User: The target is a DUF2147 domain-containing protein from a Bacteroidales bacterium.

Target sequence: MNFKYFLFCSLVCISNLAFSQNKADEILGKWLTEKKDAVVQIFKTSDNKYAGKVIWLEKPLDENGQPIKDKMNPKPELRSRQIMGLIFLGGFEYKNNEWVNGIIYDAESGNTYKAKIALRDKNTLDLRGYVGSPMFGRTTTWTRRNDK

Starting binder: MDLSGLSEEQLEKILREYEKTLREIAAGFRELQAIVRRHGPGSPQARKALKFFLMSIEYQAQQFYNFVKRQAAQ

Expert: All the structures and effects discussed here are a model's predictions, plausible but never checked by experiment.

User: What do the binder mutations F52S, Y59S and Q74E do?

Expert: Predicted affinity is lower. In helix 2, S52 loses target G132, and S59 hydrogen-bonds to target Y113 but gives up G129 and R138. Terminal E74 gains a salt bridge to target K59, which probably cannot offset losing both rings. The start remains the working design.

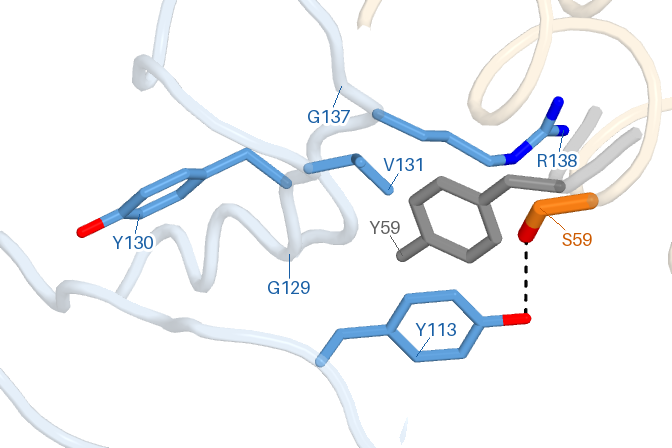
Y59S near target Y113, G129 and R138, with the old side chain gray, the new one orange and the target blue. The close-ups each come from a single predicted structure, whose polar contacts are dashed; the text follows the consensus of the predictions, so the two can differ.

User: What about L32Q, in helix 1?

Expert: Predicted affinity is about the same. Glutamine rests against target F136, which leucine only grazes, but binder E24 loses its hydrogen bond to target T139. The mutation is not kept.

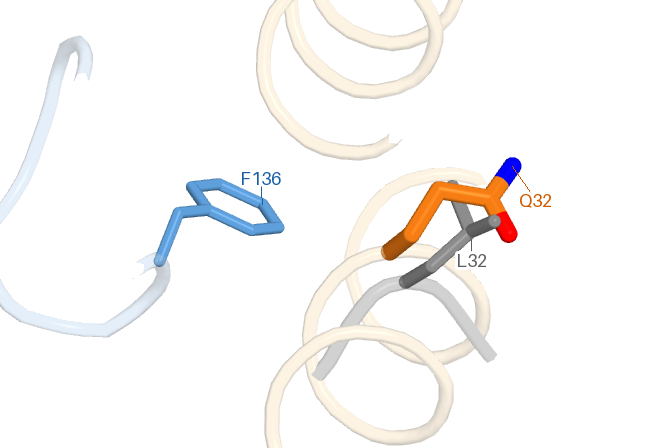
L32Q beside target F136.

User: And Q62Y, in helix 2?

Expert: It gives lower predicted affinity and is dropped. Both side chains lie against target S109, so the contacts leave the loss unexplained.

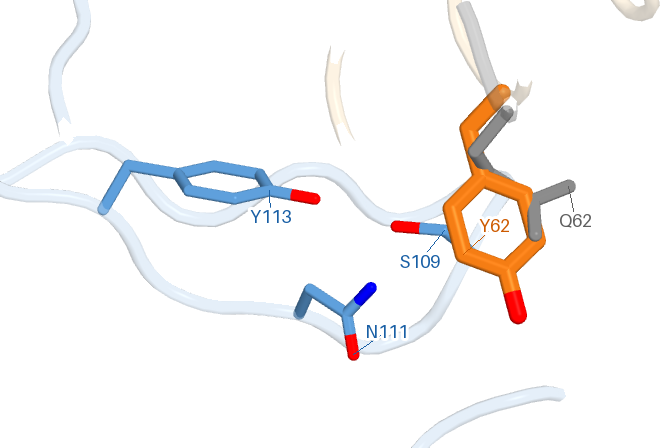
Q62Y with target S109, N111 and Y113.

User: How do E31V, Q60Y and F67E fare together?

Expert: Predicted affinity is far lower, and no reliable bound arrangement emerges, so they are discarded. Originally E31 touches target M135 and F136, F67 brushes target K35, and Q60 hydrogen-bonds to target R138 and the G137 backbone. Tyrosine may be too bulky there, though any of the three could be responsible.

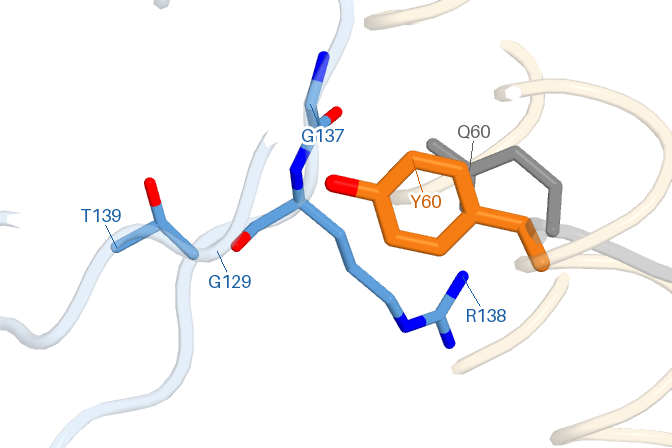
Q60Y laid onto the earlier design's pose, near target G137 and R138.

User: What does K20E do in helix 1?

Expert: Predicted affinity is much lower. Lysine forms a salt bridge with target E34 and a hydrogen bond to the T139 backbone, whereas glutamate holds no stable contact. E34 likely repels the reversed charge, so K20 stays.

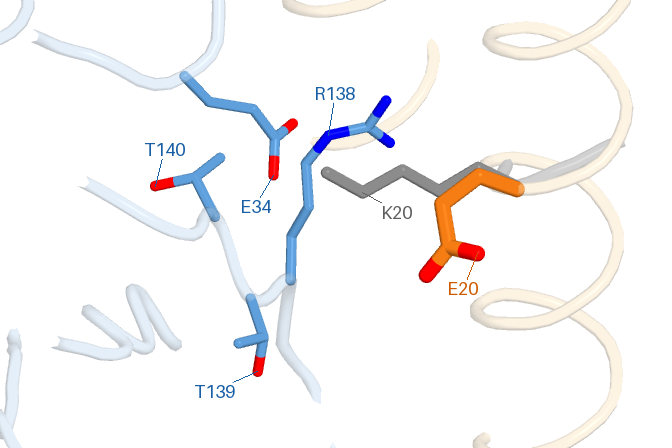
K20E near target E34, R138 and T139.

User: And K20D with T21N and A73Q?

Expert: This step has far lower predicted affinity and is rejected. D20 loses lysine's partners, consistent with an acid being unsuitable here. N21 only skims target R138, which threonine hydrogen-bonds, and Q73 gains a backbone hydrogen bond with target K59.

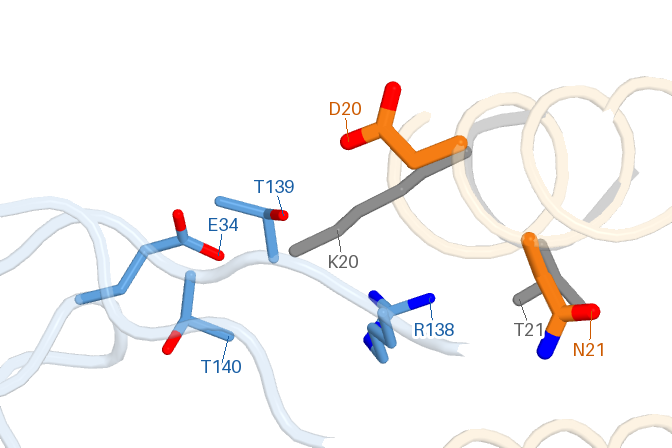
K20D and T21N near target E34, R138 and T139.

User: What happens with Q60N, in helix 2?

Expert: Predicted affinity is higher, and N60 enters the working design. Like glutamine, it lies against target R138 and hydrogen-bonds to it and the G137 backbone. The contacts don't explain the gain, though a shorter amide may sacrifice less flexibility on binding.

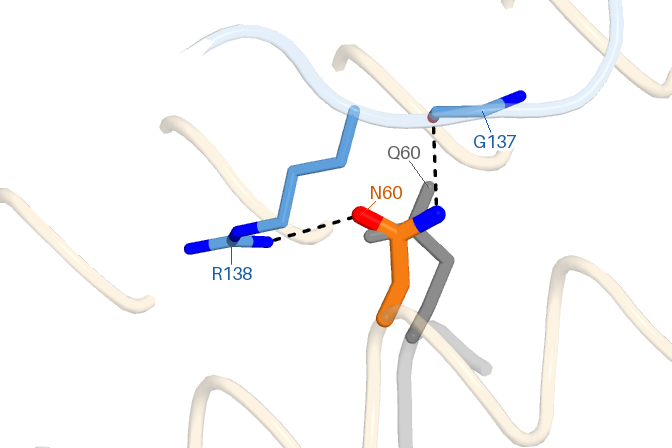
Q60N with target G137 and R138.

User: How about F52Y, in the same helix?

Expert: It leaves predicted affinity essentially unchanged. Either ring covers target V131, G132 and F136, and the hydroxyl finds no new partner. F52 stays.

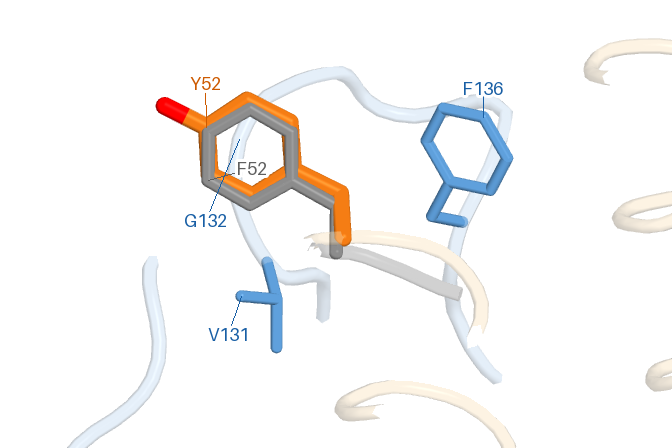
F52Y against target V131, G132 and F136.

User: What comes of E24S, Q62K and R70L?

Expert: Predicted affinity is far lower, so none is kept. In helix 1, S24 loses the salt bridge to target R128 and the hydrogen bond to T139. In helix 2, K62 still touches target S109, while L70 cannot retain arginine's salt bridges to target D37 and E108. The lost charge pairs probably outweigh a new one between binder K69 and target E108.

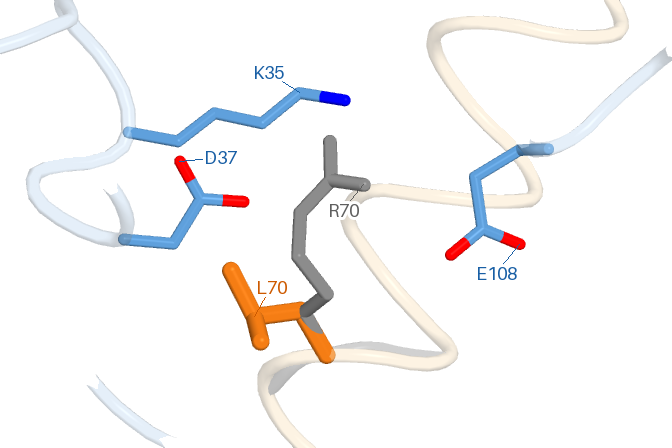
R70L near target K35, D37 and E108.

User: And N66D, in helix 2?

Expert: There is little change in predicted affinity, and N66 stays. Aspartate still touches target E108 but brings a like charge near it and D106, which this position apparently tolerates.

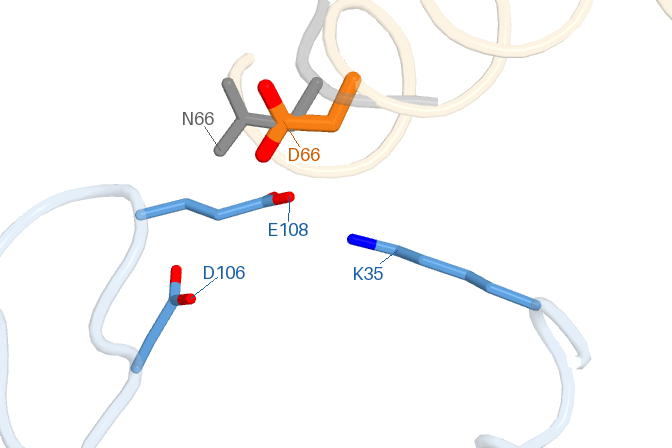
N66D near target K35, D106 and E108.

User: What do E31A, M55A and Y59L do?

Expert: Predicted affinity is higher, and all three join the working design. A31 still meets target M135 and F136, and A55 still meets V131. L59 keeps target Y113, G137 and R138 but leaves G129. Smaller nonpolar side chains may fit this surface more comfortably, although no single mutation can be credited.

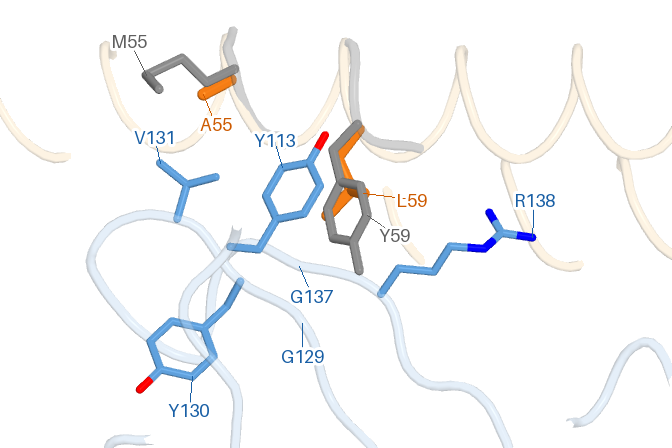
Y59L and M55A near target Y113, V131 and R138.

User: What about A31E, L32Y and F52Y?

Expert: Predicted affinity holds about level, so the working design stands. Position 31 still touches target M135 and F136, position 32 only grazes F136, and position 52 keeps its partners. This hints that removing E31 is not the main source of the preceding gain.

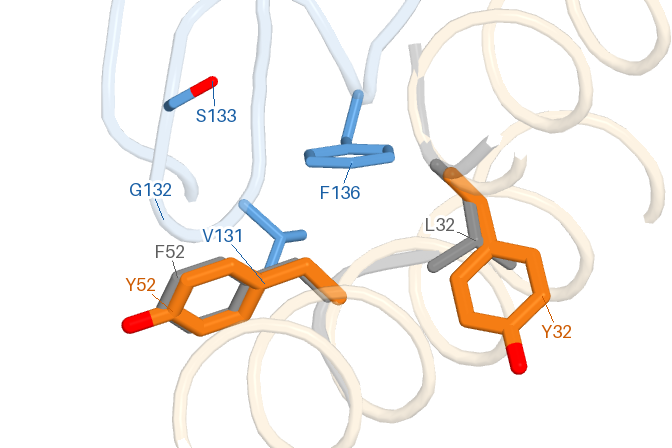
F52Y and L32Y near target V131, G132 and F136.

User: And E17Y, L59Y and A73P?

Expert: The result is lower predicted affinity, and they are set aside. Y17, in helix 1, leans on target R138 but loses glutamate's salt bridge to it. Y59 regains target G129, while P73 loses a faint contact with target K59 and may disturb the end of helix 2. Their separate effects are unresolved.

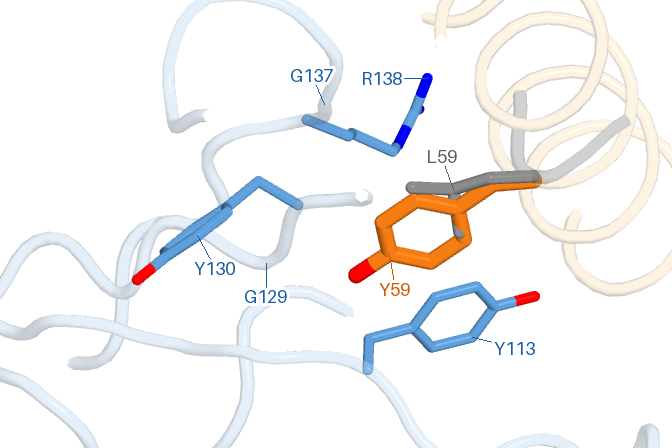
L59Y near target Y113, G129 and R138.

User: What does E24H do?

Expert: Predicted affinity is lower, so E24 stays. Histidine preserves the contact with target R138 and the hydrogen bond to the T139 backbone, but not the salt bridge to R128. That suggests the negative charge itself matters.

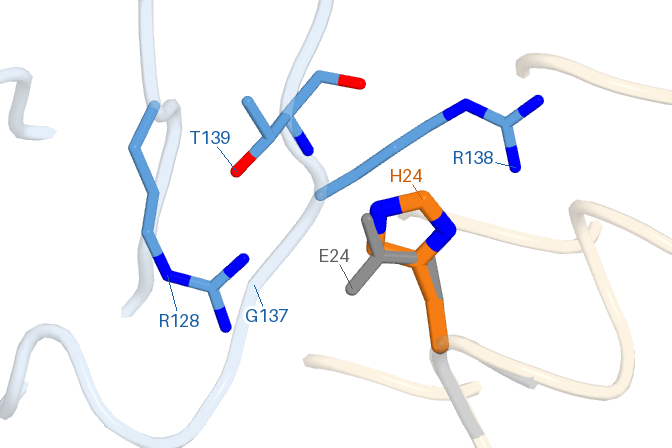
E24H near target R128, R138 and T139.

User: How do A31F, L32Y and N66F fare?

Expert: They give higher predicted affinity and are carried forward. F31 lies against target M135 and F136, Y32 now settles onto F136, and F66 reaches target S109 as well as E108. Binder Q62 gains a hydrogen bond to target N111, and binder R70 trades its salt bridge to E108 for one to E58. The rings may bury more surface, but their individual shares are unknown.

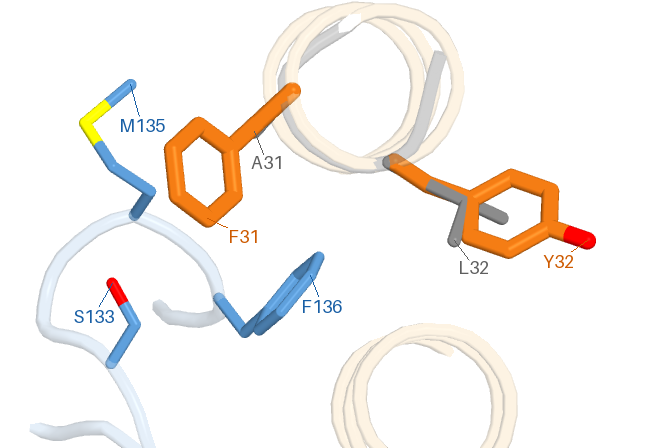
A31F and L32Y near target M135 and F136.

User: And E17W, E24M and F53K?

Expert: Predicted affinity is far lower, with no trustworthy placement of the binder, so they are discarded. They remove the acids paired with target R138 and R128, and replace a helix 2 ring against target F136 with a charge. Each could plausibly hurt, but the new contacts are unknown.

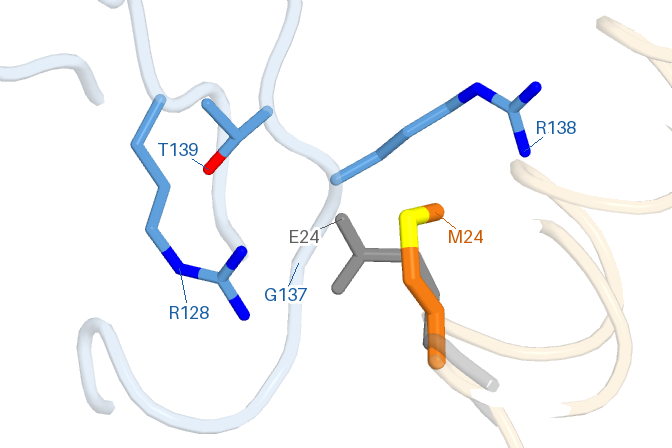
E24M laid onto the earlier design's pose, near target R128 and R138.

User: Which design is best overall?

Expert: It is the one carrying E31F, L32Y, M55A, Y59L, Q60N and N66F. Its predicted affinity is far higher than the start's, and its interface is modelled with confidence.

Final binder: MDLSGLSEEQLEKILREYEKTLREIAAGFRFYQAIVRRHGPGSPQARKALKFFLASIELNAQQFYFFVKRQAAQ

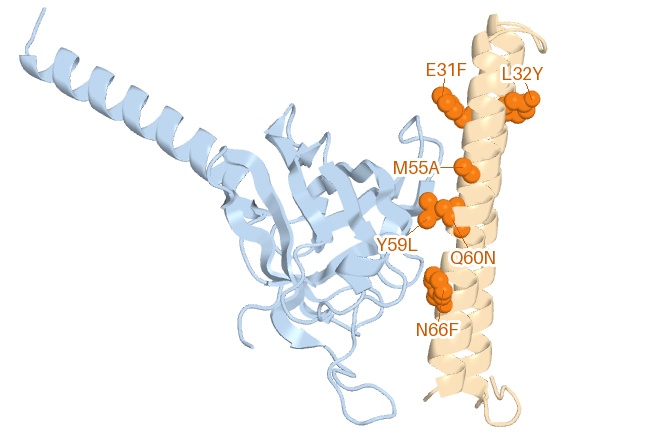
The final complex, with the target pale blue, the binder pale orange and side chains that differ from the start as orange spheres.

User: What does this target want from a binder?

Expert: The predictions favor matched charges and polar groups around the target's R138 strand. Single mutations give the clearest support: binder K20 for target E34, an acid at 24 for target R128, and the short amide N60 for target G137 and R138. Binder E17, T21 and Q63 also meet R138, and R70 pairs with target D37 and E58, though none is tested alone.

The target's loop from V131 to F136 appears to suit nonpolar cover: rings at binder 31, 32, 52 and 53, with alanine sufficing at 55. L59 against target Y113 and F66 against target E108 and S109 also belong to favored combinations.

The predictions argue against an acid at binder 20, losing the acid at 24, and tyrosine at 62. With less certainty, they also disfavor serines at 52 and 59, a bulky residue at 60, and a charge at 53.